The target is the phage head morphogenesis domain-containing protein from Eubacteriales.

Target sequence: MAIRFIRPKRIRKAKTPGSQEVLRRLEEYLQNECDEPVEILCGFWQDQQDAITYQELRKAVADGSLSKETLEAWQQDYSVLVAERLQSMWTQAMAAGPTGQPILDGLAFEFDTQTPGVLDWIGERGAEFVTRCTEEQKDAIAALLEKKMRESHTVDELARLIRPCIGLTEGDARANARYYDNIVATMRKEHPRMKIESIRRKALDASQKYAEKQHRARAFTIAQTESAFAYNRGADEGIRQAQGEGYLGTMVKRWSTSGDDSVCDICNALEGTEVDMDSDFDFKGKVLFAGQHMLPPAHPRCACAIEYIEVAAPRGRK

Starting minibinder: MDEEEIEFLEFELSLLQDMLARIARDRENGYGSYDDEDLDPEELAENTRTTEEFAREIEEELEAAQ

Folding the sequences together gives this model.
């Protein structure tokens, strides 16, 4: 008879009032300020879908690939989006970050958003966004143009299916195509006398509705995650400026999780860990976001925040 | 909303539920039923959540039509 190993229950300390407050303020910001970026992104993808012609889509199906001109246009589209519409998402979140820190309340400190640290970070974030989203969109449509897809659909059918998927991730695009194919296959079995063109129209209408939900979900994930990046960076920049001006002394960063059932194992492992201001958090060898180890978010939709704790007073506190 | 629209929504819901059931089964068995997809686990989880939300919205439409 084997003795069952009973794993000890994880013991979590109650959150401090400071930890609770930084999380509450971040949550309030994300709840209030993500709707506009969501609408911007959804409108942007609708514009891209409207801009590509049916003839261009048919040619892509025939070739098995998008043209160089289309891919270059998409990169330019994302560059314009960032420069003209979406940069405010990062700038607003960056500016709001220090307001999320109770330790900064009531200080005569004013956050300077015009420092190289702030401006360079926003520019680098925007450039990374252009590159990542262009590549993701290319890969998603390339998945729909694979030989398997082209051989199992007519040229017209596949060209129509691709348009609503512009702006989706590869996983979402494949799921959309699967939904379309399931509708067609099932309706052909259950309604063998129905014209195939009627079946395909119903399947396409369903695919378009599904894509609208997929776009909104993706837009929300982007808006929340990018806002969290900038907000947490803004809080950090604000603390550093307050240190440099003599309002705060030696600080440490404490990782604070949202604490709900959706918190991933990475964030749970980081709960309550403290590191020096210039130190990275140890993500246990996992890296979900290149170049972002010092601050949350650790993953998409992460709502973790940092509690900044003064561990030594400044010389000559202001 | 007419009867034909209701019947099609019920049909859509059943297909989405079948897709979700296959995803769950594949994760238990360690391979895909649509067979050769190697999605990153995080991406699969987000796709699954989006599909669950879409199915739930269809359920809400059907309930409202009663």

All structures and binding effects here are model predictions, so experiments might show something different.

## Round 1: Larger rings on the first helix

Here's what Leu9 to Phe, Leu16 to Trp and Met19 to Tyr do to this binder: they sharply lower its predicted affinity. In the starting design, Leu16 and Met19 rest against the target's Tyr179, while Leu9 grazes its Lys209. The variant has no reliable modelled placement, so crowding by the larger rings is only a guess. The starting sequence remains the working design.

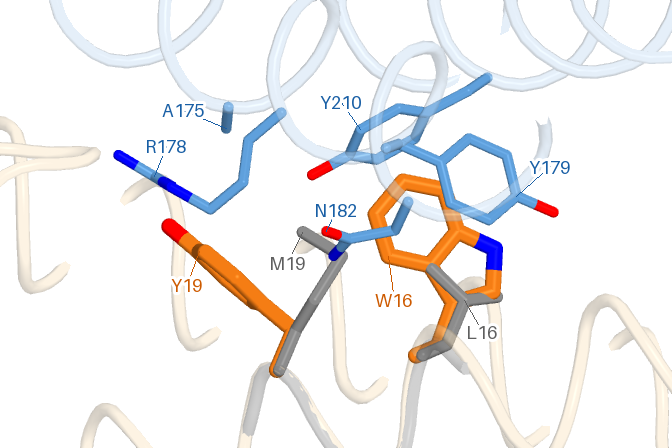
Met19 to Tyr and Leu16 to Trp, overlaid on the earlier pose near target Tyr179, with old side chains gray, new ones orange and target residues blue. Only one of the repeated predictions is pictured each time, with dashes for its possible hydrogen bonds; the text counts only contacts that most of the models share.

## Round 2: Positions 8, 9 and 46

Were the binder to take on Phe8 to Leu, Leu9 to Ile and Glu46 to Asp, the predicted result would be a large loss of binding. Phe8 lies against the target's Met187, Lys202 and Ala206, but neither Leu8 nor Ile9 holds a lasting contact. The binder's Glu12 also loses its hydrogen bond to target Tyr179. New salt bridges, from Asp46 to target Arg301 and Asp40 to target Lys286, apparently cannot make up for the first helix's lost contacts.

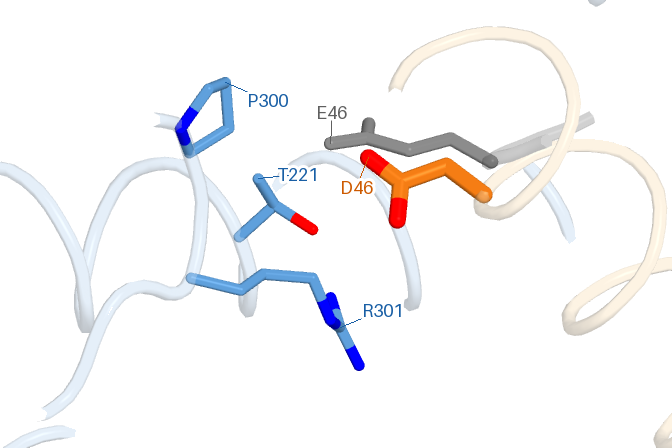
Glu46 to Asp beside target Thr221, Pro300 and Arg301.

## Round 3: A tryptophan and two arginines

Introduced into the working design, Tyr34 to Trp, Asn47 to Arg and Glu57 to Arg produce a steep loss in computed binding. Loop position 34 leaves target Arg178. On the second helix, position 47 loses its hydrogen bond to target Asp172, and position 57 its salt bridge to target Lys213. The whole binder shifts, perhaps partly because a positive arginine is a poor partner for that lysine.

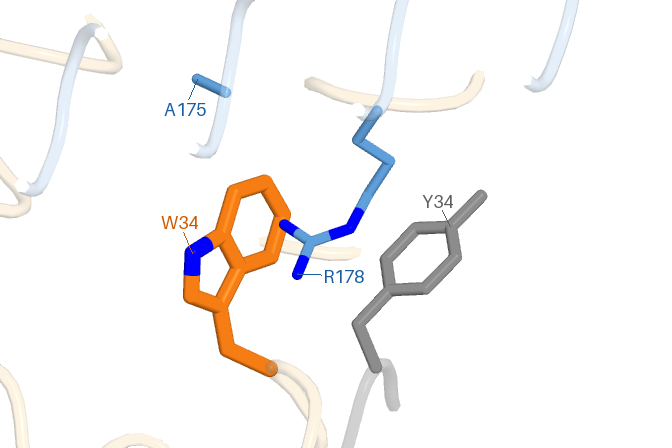
Tyr34 to Trp near target Ala175 and Arg178, with the old binder overlaid on the new pose.

## Round 4: Two serines and a lysine

With Leu16 to Ser, Glu43 to Lys and Thr51 to Ser, the modelled complex seems far more loosely bound. Beforehand, Leu16 touches target Tyr179, Glu43 hydrogen-bonds to the backbone of target Gly171, and Thr51 to target Tyr210. No convincing arrangement emerges afterward, possibly because both binder helices lose support at once.

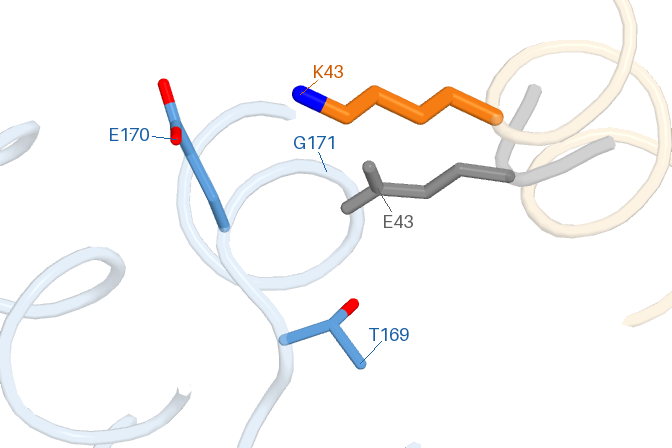
Glu43 to Lys near target Thr169, Glu170 and Gly171.

## Round 5: Shorter side chains

A note on Leu16 to Ala, Met19 to Ser and Glu43 to Asp: predicted binding goes down a long way. The variant cannot be placed with confidence, so its contacts are unknown. Alanine and serine plausibly offer too little hydrophobic surface to cover target Tyr179, and aspartate may fall short of target Gly171.

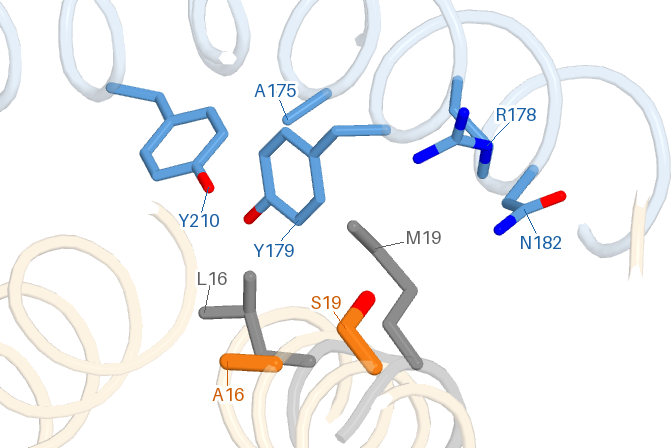
Met19 to Ser and Leu16 to Ala around target Arg178, Tyr179 and Tyr210.

## Round 6: Exchanging polarity

Here's what Phe11 to His, Leu15 to Thr and Thr50 to Leu do: they greatly reduce expected affinity. Phe11 covers the target's Ile183, Thr186 and Met187, whereas histidine touches its Met187 and Glu190. Thr15 keeps leucine's neighbors and even hydrogen-bonds to target Thr186, but polar groups may suit this largely greasy patch poorly. On the second helix, Leu50 gives up threonine's contacts with target Lys213 and Gln214, and Asn47 loses its bond to target Asp172.

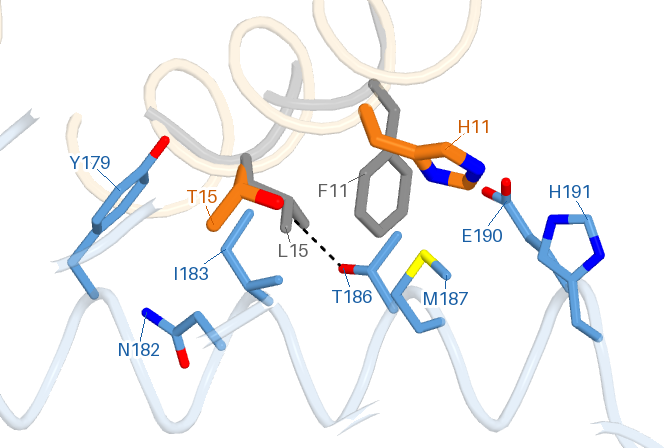
Phe11 to His and Leu15 to Thr near target Ile183, Thr186, Met187 and Glu190.

## Round 7: Two positive charges

Introduced into the working design, Ser14 to Arg and Glu37 to Lys produce a gain in predicted binding. Ser14, on the first helix, has no regular partner, but the longer arginine forms a salt bridge with target Glu190. In the loop, position 37 trades a bridge to target Arg178 for one to target Glu170, though it now sits near the target's like-charged Arg174. The binder's Asp35 takes over the Arg178 bridge. The new charge pairs probably help, and both substitutions carry forward.

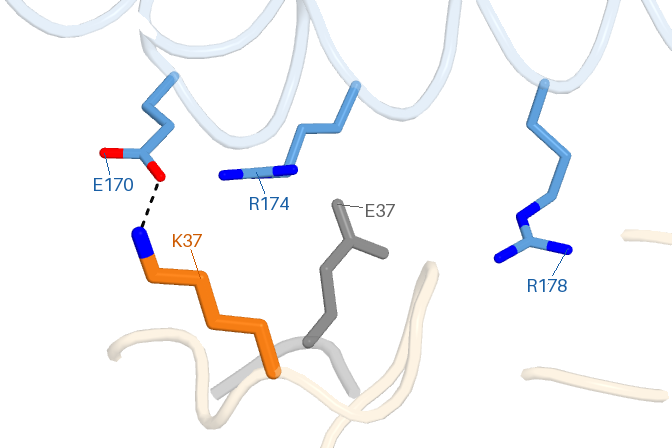
Glu37 to Lys among target Glu170, Arg174 and Arg178.

## Round 8: Two glutamates on the second helix

Were the binder to adopt Glu46 to Gln and Glu57 to Asp, computed binding would stay about the same. Each replacement repeats an existing interaction: Gln46 hydrogen-bonds to target Thr221, and Asp57 pairs with target Lys213. In the loop, Lys37 loses its bridge to target Glu170 while Asp36 gains one to target Arg178. The working design is unchanged.

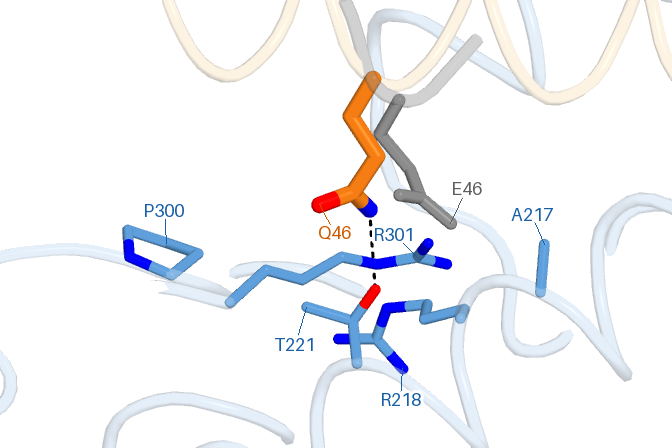
Glu46 to Gln near target Arg218, Thr221 and Arg301.

## Round 9: A glycine and a tyrosine

With Glu42 to Gly and Glu46 to Tyr, the predicted complex seems much more loosely bound. Tyr46 replaces the bond to target Thr221 with extensive contacts, including hydrogen bonds to the target's Asp172 and the backbone of its Gln214 and Arg218. Position 42 loses only a glancing touch on target Pro300, and Leu15 slips off target Asn182. These contacts do not explain so large a drop, though flexible glycine may destabilize the second helix.

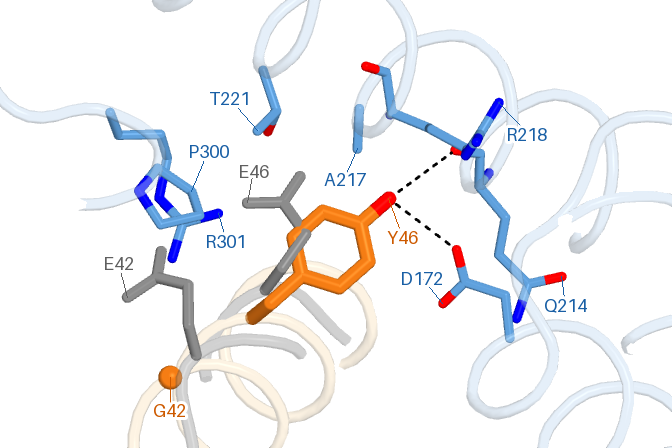
Glu46 to Tyr and Glu42 to Gly near target Asp172, Gln214, Arg218 and Pro300.

## Round 10: Along one helix face

A note on Leu15 to Ile, Met19 to Phe and Arg22 to Glu: predicted binding goes up. Where methionine meets only target Tyr179, Phe19 also reaches the target's Ala175, Arg178 and Tyr210. Ile15 stays on target Ile183 and exchanges the target's Asn182 for its Tyr179 and Thr186.

Arg22 sits close to target Arg178, positive against positive. Glutamate turns that repulsion into a salt bridge and adds a hydrogen bond to target Asn182. Fuller packing and matched charges may both contribute, and all three substitutions join the working design.

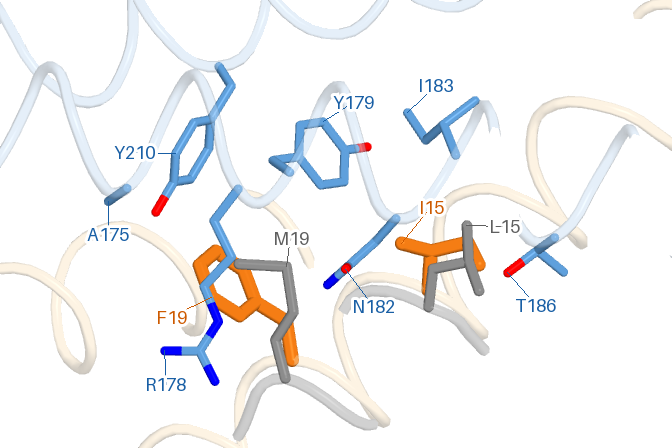
Met19 to Phe and Leu15 to Ile against target Arg178, Tyr179, Ile183 and Tyr210.

## Round 11: Positions 34, 47 and 50

Here's what Tyr34 to Glu, Asn47 to Met and Thr50 to Ala do to this binder: they lower its modelled affinity. Tyr34 lies against target Lys147 and Arg178 and hydrogen-bonds to target Asp181, and glutamate keeps none of this. Met47 settles onto target Ala175, but Ala50 loses threonine's hold on target Tyr210, Lys213 and Gln214. Either set of lost contacts could be responsible.

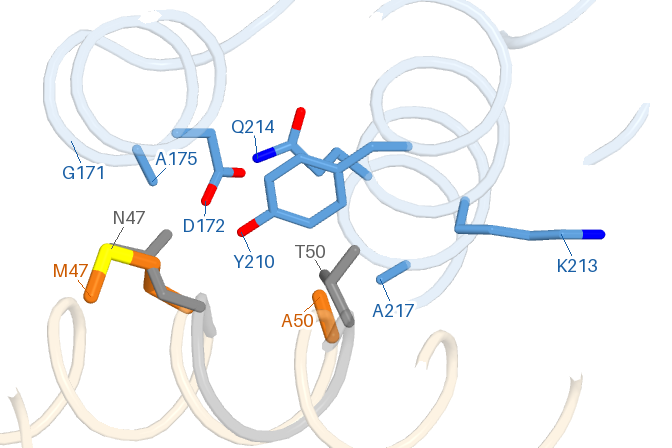
Thr50 to Ala and Asn47 to Met near target Ala175, Tyr210, Lys213 and Gln214.

## Round 12: Positions 34 and 53

Were the binder to take on Tyr34 to Glu and Glu53 to Ala, the expected result would be weaker binding. Position 53, on the second helix, has no stable target contact before or after, while Glu34 again loses the tyrosine's partners. That points toward the loop, where an acid can neither replace the ring's broad surface nor readily donate a hydrogen bond to target Asp181.

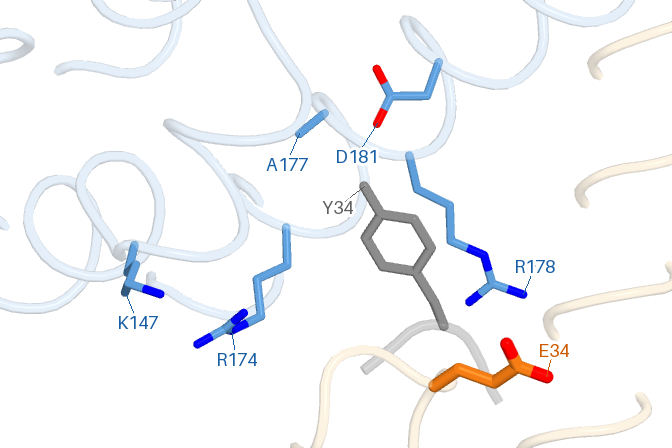
Tyr34 to Glu near target Lys147, Arg178 and Asp181.

## Round 13: Positions 12 and 34

Introduced into the working design, Glu12 to Gln and Tyr34 to Glu produce a loss in predicted binding. Neutral Gln12 keeps the hydrogen bond to target Tyr179 and touches target Ala206, but gives up the salt bridge to target Lys209. Glu34 is again disengaged. The binder's Asp35 and Asp36 find bridges to target Lys148 and Arg178, apparently too little to compensate.

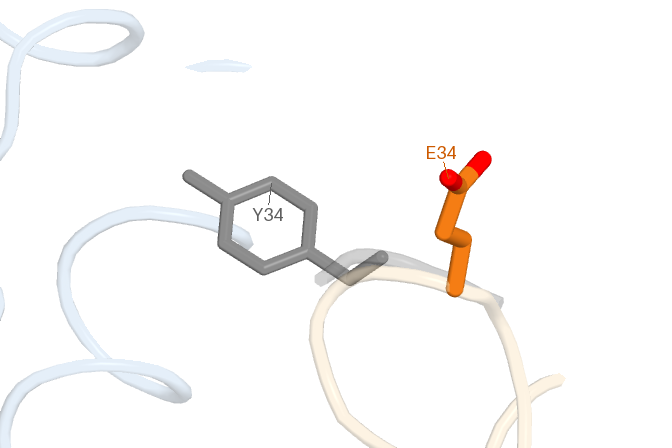
Tyr34 to Glu, with the old binder overlaid on the new pose and no target residue near enough to draw.

## Round 14: Positions 32, 42 and 50

With Gly32 to Tyr, Glu42 to Asp and Thr50 to Ala, the computed complex seems more loosely bound. Loop position 32 stays free of steady contacts, and position 42 stays on target Pro300. Of threonine's partners, Ala50 retains only target Gln214. Elsewhere, Tyr34 leaves target Lys147 and Glu43 leaves target Gly171. Replacing glycine may reshape the loop, though no single cause can be isolated.

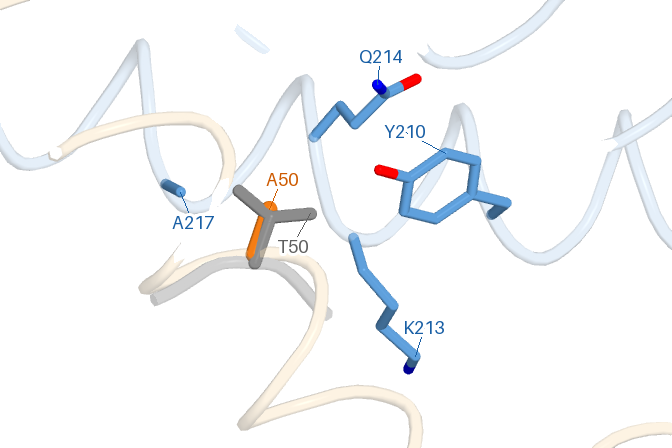
Thr50 to Ala beside target Tyr210, Lys213, Gln214 and Ala217.

## Round 15: Smaller nonpolar residues

A note on Leu39 to Val, Thr50 to Ala and Phe54 to Leu: predicted binding rises. Loop position 39 has no lasting contact in either form. Leu54 preserves the ring's contacts with target Tyr179, Lys209, Tyr210 and Lys213. This time Ala50 keeps all of threonine's partners, and Glu53 comes to rest on target Lys213. Smaller side chains may together let the second helix sit closer, although alanine's earlier appearances suggest that its effect depends on context. All three substitutions are kept.

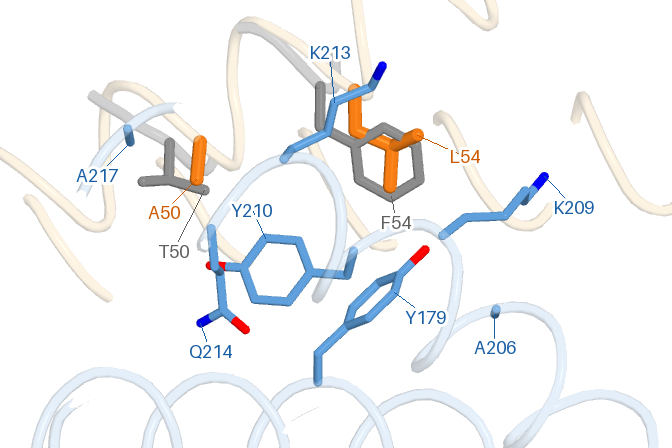
Phe54 to Leu and Thr50 to Ala against target Tyr179, Lys209, Tyr210, Lys213 and Gln214.

## What this target wants

Round 15 gives the best design overall, predicted to bind far better than the start.

Final sequence: MDEEEIEFLEFELRILQDFLAEIARDRENGYGSYDDKDVDPEELAENTRATEELAREIEEELEAAQ

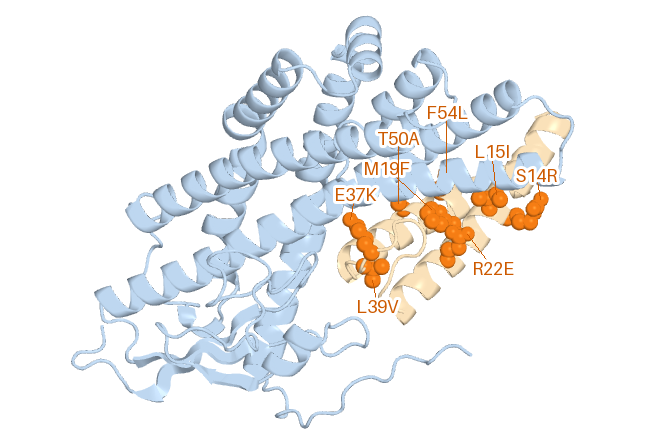
The final complex, with the target pale blue, the binder pale orange and side chains that differ from the start as orange spheres.

The predictions favor a hydrophobic face on the binder's first helix. Phe8 and Phe11 cover the area around target Met187, while Ile15, Leu16 and Phe19 gather around target Tyr179. On the second helix, compact Ala50 and Leu54 fit together against target Tyr210 and Lys213. The loop appears to need Tyr34 for both its ring and its hydrogen bond.

Around this core, the predictions favor complementary charges: binder acids at 12, 22 and 57 facing target Lys209, Arg178 and Lys213, and Arg14 facing target Glu190.

Because substitutions come in groups, these preferences are inferences. The predictions argue against shrinking Phe8, making the hydrophobic face polar, greatly changing the size of Leu16, replacing Tyr34 or putting glycine in the second helix. Extra contacts elsewhere are no guarantee of stronger predicted binding when those features are disturbed.